The target is a DNA-binding helix-turn-helix protein from Acetobacteraceae, with this sequence: MLMTASQCRMARAALGLTLRELAAVAGISVNTLSRLESDGNVTSRTLVKVQGILAEKGAVFRRDGSVGVVN

The starting antibody Fv, numbered sequentially along its heavy (H:) and light (L:) chains, is: VH: EVQLVESGAEVKKPGSSVKVSCMASGGDFSDNAFSWVRQAPGQGLEWMGGIIPIFGRTNYAQKFQGRVTITADASTSTVYMELSSLRSEDTAVYYCARVGDKEEVYTLLGAMDVWGQGTTVTVSS VL: QSALTQPASLSGSPGQSITISCSGSSSDIGSGRYLSWYQQHPGKAPKLIIYDVSKRPSGVSDRLSGSKSGTTASLTISGLQAEDEADYYCSSQESKNNTVFGGGTKLTVL

Structure prediction before any mutation:
Amino acid sequence: MLMTASQCRMARAALGLTLRELAAVAGISVNTLSRLESDGNVTSRTLVKVQGILAEKGAVFRRDGSVGVVN
Amino acid sequence: EVQLVESGAEVKKPGSSVKVSCMASGGDFSDNAFSWVRQAPGQGLEWMGGIIPIFGRTNYAQKFQGRVTITADASTSTVYMELSSLRSEDTAVYYCARVGDKEEVYTLLGAMDVWGQGTTVTVSS
Amino acid sequence: QSALTQPASLSGSPGQSITISCSGSSSDIGSGRYLSWYQQHPGKAPKLIIYDVSKRPSGVSDRLSGSKSGTTASLTISGLQAEDEADYYCSSQESKNNTVFGGGTKLTVL
């Protein structure tokens, strides 16, 4: 279940990451990450990569669309 | 309903490697995470590590870091666990388990709600 | 030392209630919600009986209940029956991404 643009914004905020910080870790441009968080208009490969990074940092994606954080 | 079927029993010599397979059926493989848990004779359960196949992400217990490799093949819905440099204390039943509850996806911290039947690996000279 | 400590064995009589403890730390049991319990009969794979501290999967008897207080989790089995004789394991997070089991408790009914 791939994350939505909204879930990406929630996960990034919950982890205390700026767009610049997350884009740097993901190896993508800030513009690409901004587009992901606006309408999700990125490749599935980019979406999977960013979601995997957020999950590794402790973001939890729920079937109801909510996002949590594990400390 | 998801079912996990593991490969058959193995007898190995010290210093060799073993690769156990776990085929998942009856569910969406790419939505799941999987763990490997072992149990030596008369002993408790021991978490070895797990994988989130969609992310290609693995995590291993410190004790097994460097000796265990967990992989997945989405085309066959199969998870593998390979343990190298086998010793007699690696004699155990090796279980695969699906990780995830009805509320959360893509986490190795969730409950193990479906278990394979276990694969006996015997390490003897 | 193991991150999760359980008594090695407990016993009870049919019809009684028994509580199995699982003691950890503030970083696993104290703060986390990823607390589960497994029942294992001889020669069989473990079976999930409690998840998320206190939730029962469908098909698990309401005689089994889970709770936690501070850094200790508890599994309570009321109205003990012969089929409750098994090994019981708690499980919790060890770190942000890793899981750990308790040492297990052998429950004898009689």
């Amino acid at each position: 279940m791939l994350m939505t643009a909204s879930q990406c914004r929630m996960a990034r905020a919950a982890l205390g990451l700026t767009l610049r910080e997350l884009a740097a870790v993901a190896g993508i441009s800030v513009n690409t990450l901004s587009r992901l968080e606006s309408d999700g208009n990125v490749t599935s490969r980019t979406l999977v990569k960013v979601q995997g990074i957020l999950a590794e940092k402790g973001a939890v994606f729920r079937r109801d669309g909510s996002v949590g954080v594990v400390n | 309903e998801v079912q996990l079927v593991e490969s058959g029993a193995e007898v190995k010599k010290p210093g060799s490697s073993v690769k156990v397979s776990c085929m998942a059926s009856g569910g969406d493989f790419s939505d799941n995470a999987f763990s490997w848990v072992r149990q030596a004779p008369g002993q408790g359960l021991e978490w070895m590590g797990g994988i989130i196949p969609i992310f290609g992400r693995t995590n291993y217990a410190q004790k097994f870091q460097g000796r265990v490799t967990i992989t997945a093949d989405a085309s066959t819905s199969t998870v593998y666990m390979e343990l190298s440099s086998l010793r007699s204390e690696d004699t155990a039943v090796y279980y695969c388990a699906r990780v995830g509850d009805k509320e959360e996806v893509y986490t190795l911290l969730g409950a193990m709600d479906v278990w394979g039947q276990g694969t006996t690996v015997t390490v003897s000279s | 030392q193991s991150a999760l400590t359980q008594p090695a064995s407990l016993s009870g009589s049919p019809g009684q209630s028994i509580t199995i403890s699982c003691s950890g730390s503030s970083s696993d049991i104290g703060s986390g919600r990823y607390l589960s319990w497994y029942q294992q009969h001889p020669g069989k794979a473990p079976k999930l009986i409690i998840y998320d501290v206190s939730k029962r999967p469908s098909g698990v008897s309401d005689r089994l209940s889970g709770s936690k207080s501070g850094t200790t989790a508890s599994l309570t089995i009321s109205g003990l029956q012969a089929e409750d004789e098994a090994d019981y394991y708690c499980s919790s997070q060890e770190s942000k991404n890793n899981t750990v089991f308790g040492g297990g408790t052998k429950l004898t009914v009689l």

Every structure and binding effect described here is a computed prediction, and nothing has been measured.

What does L:Y34F do in CDR-L1? It is predicted to impair binding severely. L:Y34 rests against V70 in a loop of the target (target residues carry no prefix), and with phenylalanine there the complex cannot be modelled reliably. Only the hydroxyl is removed, which suggests that it matters, although the contact with V70 does not explain why. The starting design stays.

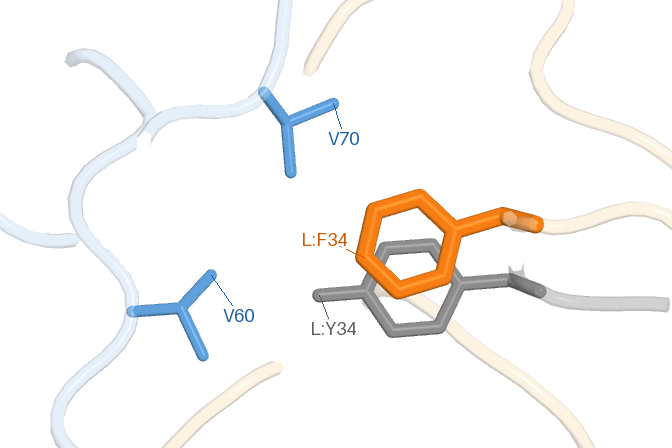
L:Y34F near target V60 and V70, with the old side chain in gray, the new one in orange and target residues in blue. Throughout, dashed lines are the polar contacts of just the one model drawn; the text counts only contacts that most of the models share.

How do H:I54Y, L:P57A and L:N97H fare together? The trio is predicted to improve binding, and this variant becomes the best design so far. In CDR-H2, H:Y54 keeps the isoleucine's contact with V48 on a target helix and adds a hydrogen bond to the M1 backbone, while neighboring H:F55 loses touch with V48. In CDR-L3, L:N97 only grazes A55 and E56, whereas histidine lies against E56 and hydrogen-bonds to its backbone. Position L:57 in CDR-L2 makes no lasting contact before or after. The new hydrogen bonds plausibly help, but this variant cannot apportion the credit.

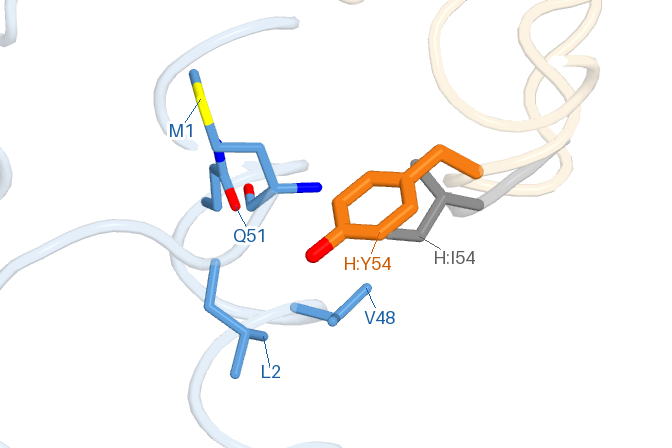
H:I54Y with target residues M1, L2, V48 and Q51.

What happens with H:L109Q in CDR-H3? Predicted binding is strongly impaired, and the leucine is kept. H:L109 sits against V70, and the glutamine variant has no trustworthy bound structure. Leucine against valine is a natural hydrophobic pairing, so a polar amide of similar size is probably a poor cover for this spot.

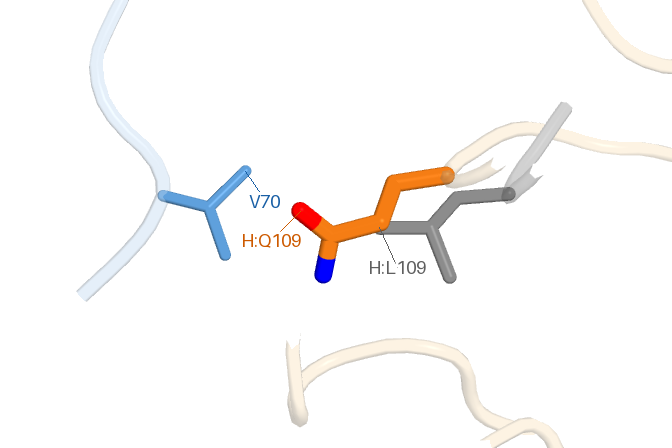
H:L109Q beside target V70.

And the combination of H:D31S, H:Y106E and L:Y34R? It is predicted to impair binding greatly, so none of the three is carried forward. Beforehand, H:D31 in CDR-H1 just brushes M1 and R63, H:Y106 in CDR-H3 touches M1 and Q51 and hydrogen-bonds to the M1 backbone, and L:Y34 covers V70. Afterward, the antibody cannot be placed with confidence. Trading two interface rings for charged groups seems the likely cause, though the mutations are not separated here.

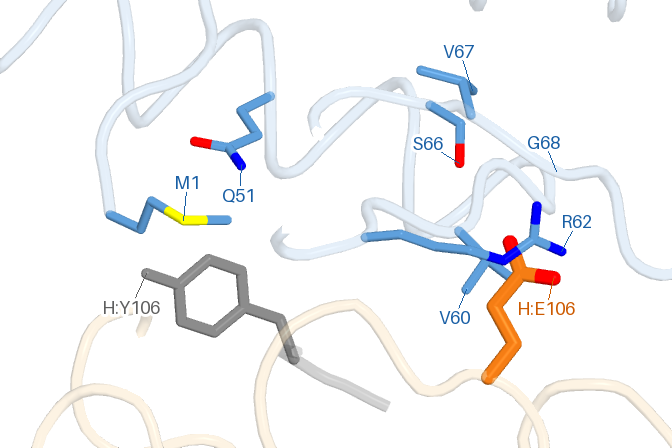
H:Y106E, overlaid on the earlier design's pose, with target residues including M1, Q51, V60 and R62.

Does H:E104T in CDR-H3 make a difference? Predicted binding is essentially unchanged, and the best design so far keeps its glutamate. H:E104 lies against V60 and R62 on a target strand and forms a salt bridge with R62. Threonine retains only the V60 contact, while H:D31 picks up R63 and H:F55 regains V48. Either the salt bridge contributes little, as is common when charges can interact with water instead, or the new contacts make up for it.

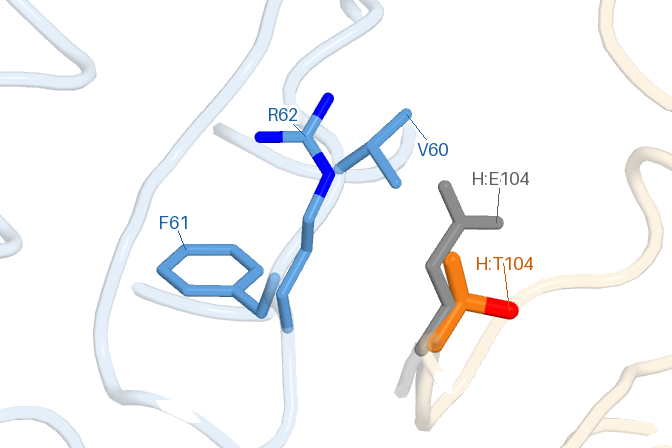
H:E104T alongside target V60, F61 and R62.

What about a small polar side chain in CDR-L1, with L:Y34S? This mutation is predicted to impair binding sharply and is dropped. The ring that meets V70 is gone, and no dependable complex emerges. Serine offers a hydroxyl without a ring, and phenylalanine a ring without a hydroxyl. Since both fare badly, the position seems to need the whole tyrosine.

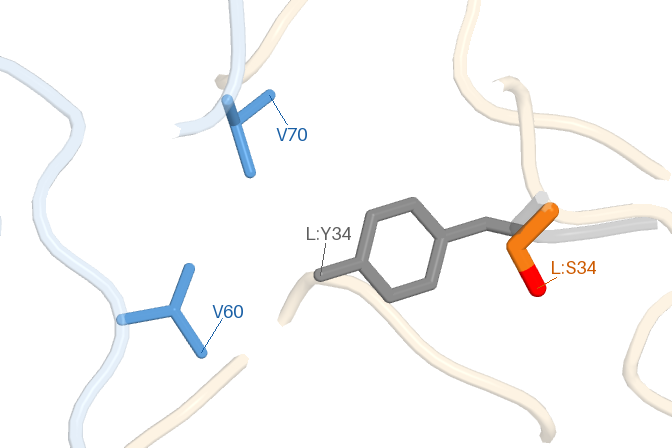
L:Y34S, overlaid on the earlier design's pose, with target V60 and V70.

How does the design respond to H:F55G in CDR-H2? The prediction is a large impairment of binding, so phenylalanine stays. Its ring lies across Q51, G52 and A55 on the target helix, while the glycine variant yields no convincing bound arrangement. Small residues such as G52 and A55 leave room for a broad side chain, and removing it probably leaves that patch bare. Glycine may also loosen the loop.

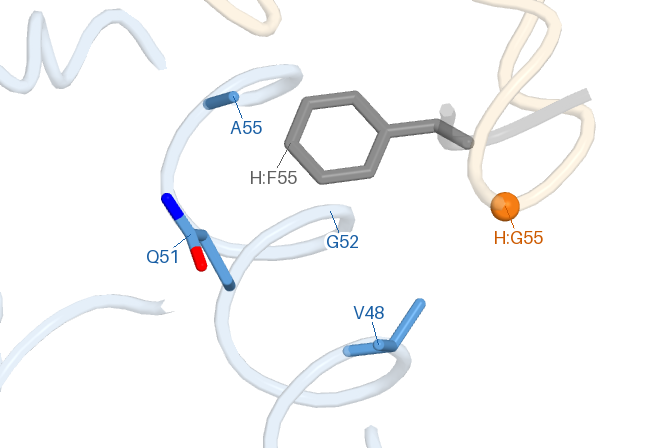
H:F55G with target V48, Q51, G52 and A55.

What comes of a larger ring in CDR-L3, with L:H97W? It is predicted to impair binding, and histidine is retained. Like histidine, tryptophan touches E56 and hydrogen-bonds to its backbone, and it also reaches A55 and G58. Elsewhere, H:Y54 gains a hydrogen bond to Q51, H:D31 meets R63 and H:F55 meets V48. These gains do not explain the result, a reminder that more contact need not mean better predicted binding.

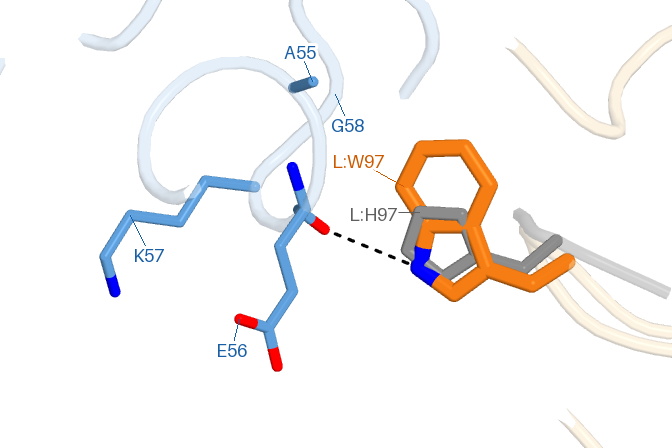
L:H97W with target A55, E56, K57 and G58.

In the same loop, what does L:Q93R do? Binding is predicted to improve, making this the best design so far. The glutamine only skims V70, but arginine hydrogen-bonds to the backbone of N71, the last residue of the target sequence. H:Y54 also gains a hydrogen bond to the backbone of target L2. Arginine's length and hydrogen-bond donors probably let it engage a group that glutamine does not reach.

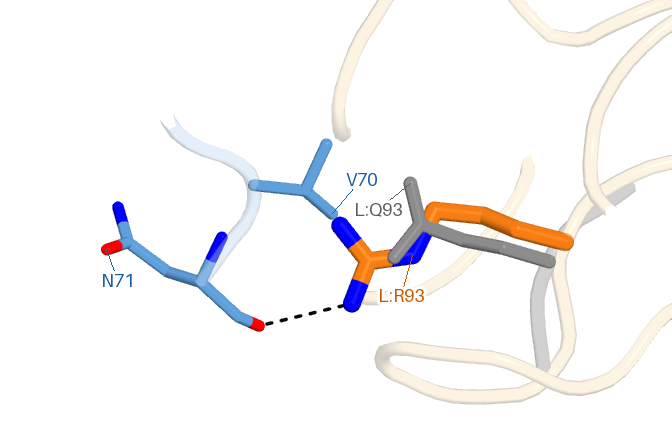
L:Q93R near target V70 and N71.

Where does H:Y106S in CDR-H3 lead? It is predicted to impair binding heavily, and the variant is set aside. The tyrosine leans on M1 and hydrogen-bonds to its backbone, whereas with serine the binding mode is uncertain. Serine has a hydroxyl too, but it presumably cannot span the same distance or replace the surface of the ring.

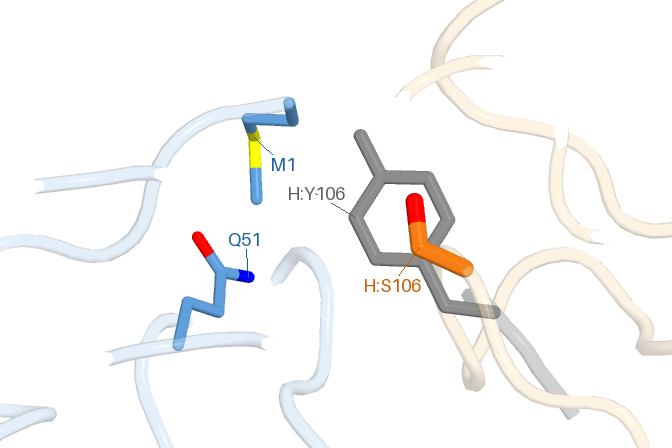
H:Y106S with target M1 and Q51.

What if H:F55K puts a charge in CDR-H2? Binding is predicted to be severely impaired, and the mutation is not kept. In place of a ring resting on Q51, G52 and A55, there is a flexible chain with a charged tip, and no reliable model of the complex. Taken with the glycine result, this suggests that the helix patch prefers a flat, largely nonpolar partner.

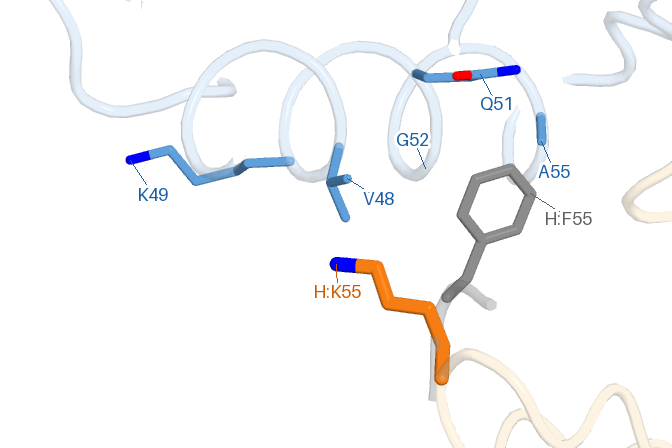
H:F55K with target V48, K49, Q51, G52 and A55.

How does an exchange of aromatics, H:Y106W, play out? It is predicted to impair binding by a wide margin, so tyrosine remains. Tryptophan touches M1 and Q51 but lacks the tyrosine's hydrogen bond to the M1 backbone. H:Y54 also loses its bonds to the backbones of target M1 and L2, and H:F55 trades A55 for V48. A new salt bridge from H:R57 to E56 and a contact between L:R93 and V70 apparently do not compensate. The bulkier ring may disturb the hydrogen bonding around the start of the target chain.

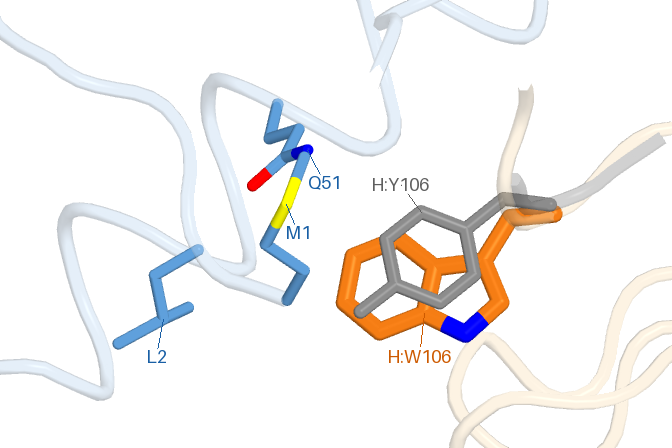
H:Y106W with target residues M1, L2 and Q51.

What happens when L:H97N restores the original residue in CDR-L3? The reversal is predicted to impair binding, and histidine stays. Asparagine hydrogen-bonds to the E56 backbone here, but it does not nestle against that residue as histidine does. H:E104 also loses its contact and salt bridge with R62, and L:K96 loses G58. This variant isolates one member of the earlier trio and supports a contribution from L:H97, perhaps because its compact ring fits better than either asparagine or tryptophan.

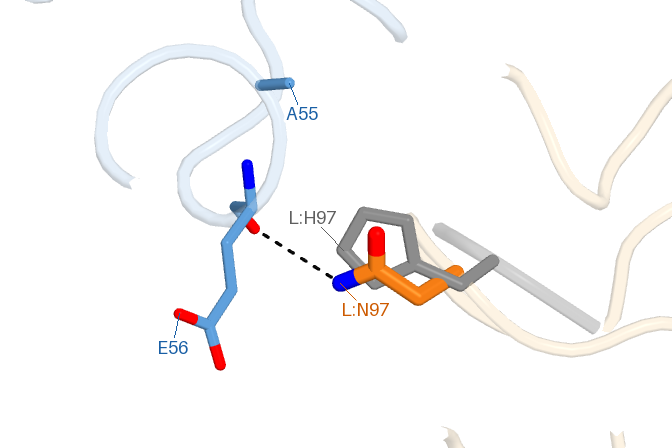
L:H97N beside target A55 and E56.

What is the effect of H:V105M in CDR-H3? It is predicted to improve binding and joins the best design so far. Valine touches M1, F61 and R63, and its backbone hydrogen-bonds to that of F61. Methionine preserves this backbone pairing and the contacts with M1 and R63, but no longer presses on F61. Meanwhile, H:R57 gains a salt bridge with E56, and H:Y106 stops leaning on M1. The longer, flexible side chain may settle more comfortably between M1 and R63, though the contacts give no clear explanation.

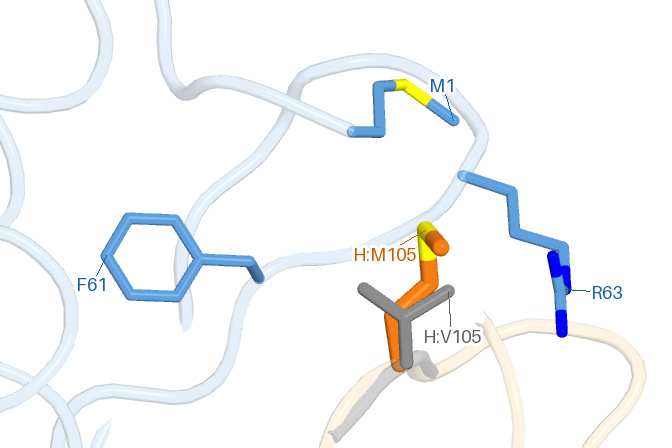
H:V105M with target M1, F61 and R63.

How about shortening a CDR-L3 side chain with L:R93S? A large impairment of binding is predicted, so arginine is kept. The hydrogen bond to the N71 backbone disappears, and serine finds no consistent partner. Nearby L:K96 loses both its contact with K57 and its hydrogen bond to that backbone. The salt bridge from H:R57 to E56 also goes, while one forms between H:D31 and R63. Arginine may therefore help seat the rest of CDR-L3 as well as making its own bond.

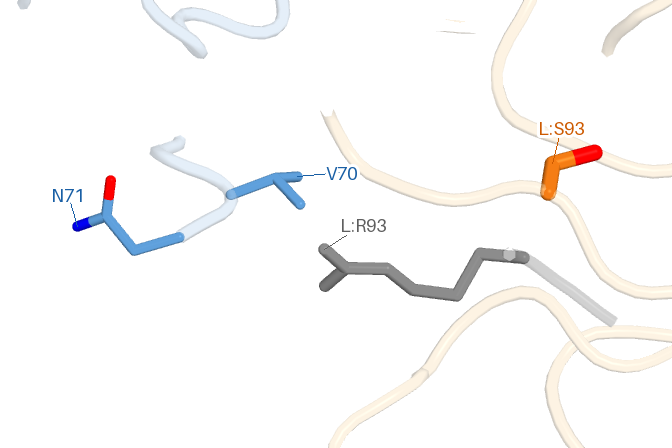
L:R93S near target V70 and N71.

What does H:D101M bring to CDR-H3? It is predicted to impair binding strongly, and the aspartate stays. H:D101 hydrogen-bonds to R63 through its own backbone, whereas methionine makes no lasting target contact. H:R57 loses its salt bridge with E56 and L:K96 its contact with G58, although H:D31 gains a salt bridge with R63 and H:F55 touches V48. Methionine has the same backbone atoms, so the aspartate side chain may act indirectly, by holding the loop in shape.

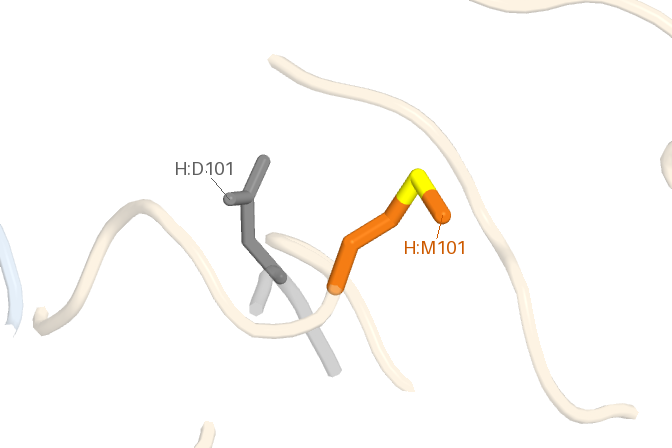
H:D101M, with no target residue close enough to be drawn.

What follows from adding a hydroxyl in CDR-H2, with H:F55Y? Binding is predicted to improve, and the mutation is adopted. Tyrosine covers Q51, G52 and A55 as phenylalanine does and adds a hydrogen bond to Q51, while H:R57 loses its salt bridge with E56. Unlike glycine or lysine, it preserves the ring, and the gain plausibly comes from adding a polar bond to an existing fit.

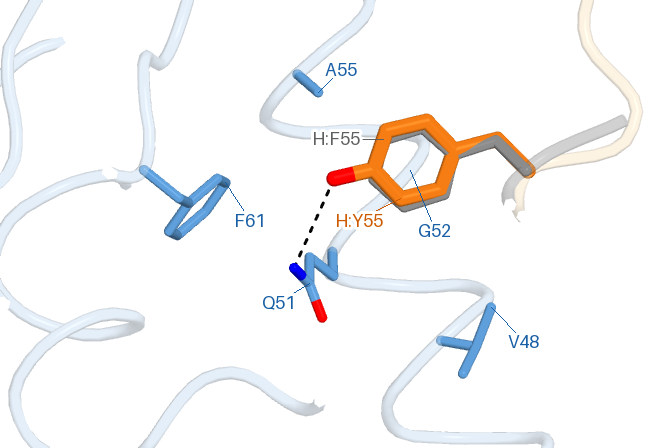
H:F55Y with target V48, Q51, G52, A55 and F61.

That variant is the best design overall, and its binding is predicted to be greatly improved over the start. It carries H:I54Y, H:F55Y, H:V105M, L:P57A, L:Q93R and L:N97H, and its interface is modelled with confidence.

Its sequence is: VH: EVQLVESGAEVKKPGSSVKVSCMASGGDFSDNAFSWVRQAPGQGLEWMGGIIPYYGRTNYAQKFQGRVTITADASTSTVYMELSSLRSEDTAVYYCARVGDKEEMYTLLGAMDVWGQGTTVTVSS VL: QSALTQPASLSGSPGQSITISCSGSSSDIGSGRYLSWYQQHPGKAPKLIIYDVSKRASGVSDRLSGSKSGTTASLTISGLQAEDEADYYCSSRESKHNTVFGGGTKLTVL

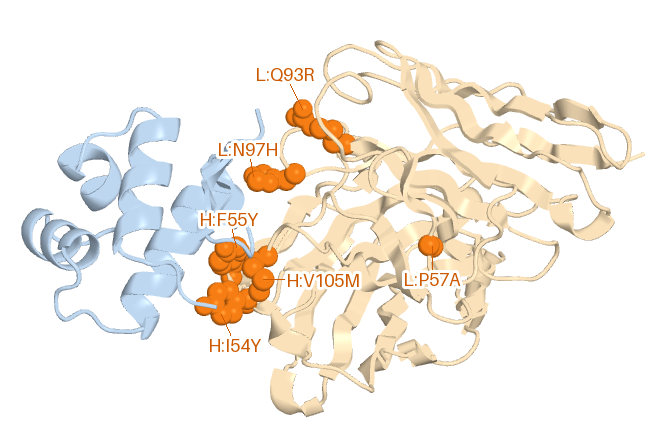
The whole final complex, with the target in pale blue, the binder in pale orange and side chains that differ from the start as orange spheres.

So what does this target want from a binder? The predictions favor side chains that combine close packing with a well-placed hydrogen bond, often to the target's backbone. On the helix, that means a ring at H:55, preferably tyrosine, over Q51, G52 and A55, and histidine at L:97 against E56. At M1, it means tyrosine at H:106. H:Y54 bridges M1 and V48 in the same spirit, although its effect is never tested alone.

Along F61 to R63, CDR-H3 holds on largely through its own backbone, and the predictions favor aspartate at H:101 and methionine at H:105, while the charge at H:104 appears dispensable. At the end of the target chain, they favor tyrosine at L:34 and hydrophobic leucine at H:109 around V70, with a long arginine at L:93 reaching N71.

The changes to avoid, by these predictions, are replacing interface rings with small or charged residues, stripping the hydroxyl from L:Y34, making H:109 polar, shortening L:R93 and swapping H:D101 for methionine. Extra bulk is no shortcut either: tryptophan touches more target residues at both L:97 and H:106, yet at each it is predicted to impair binding.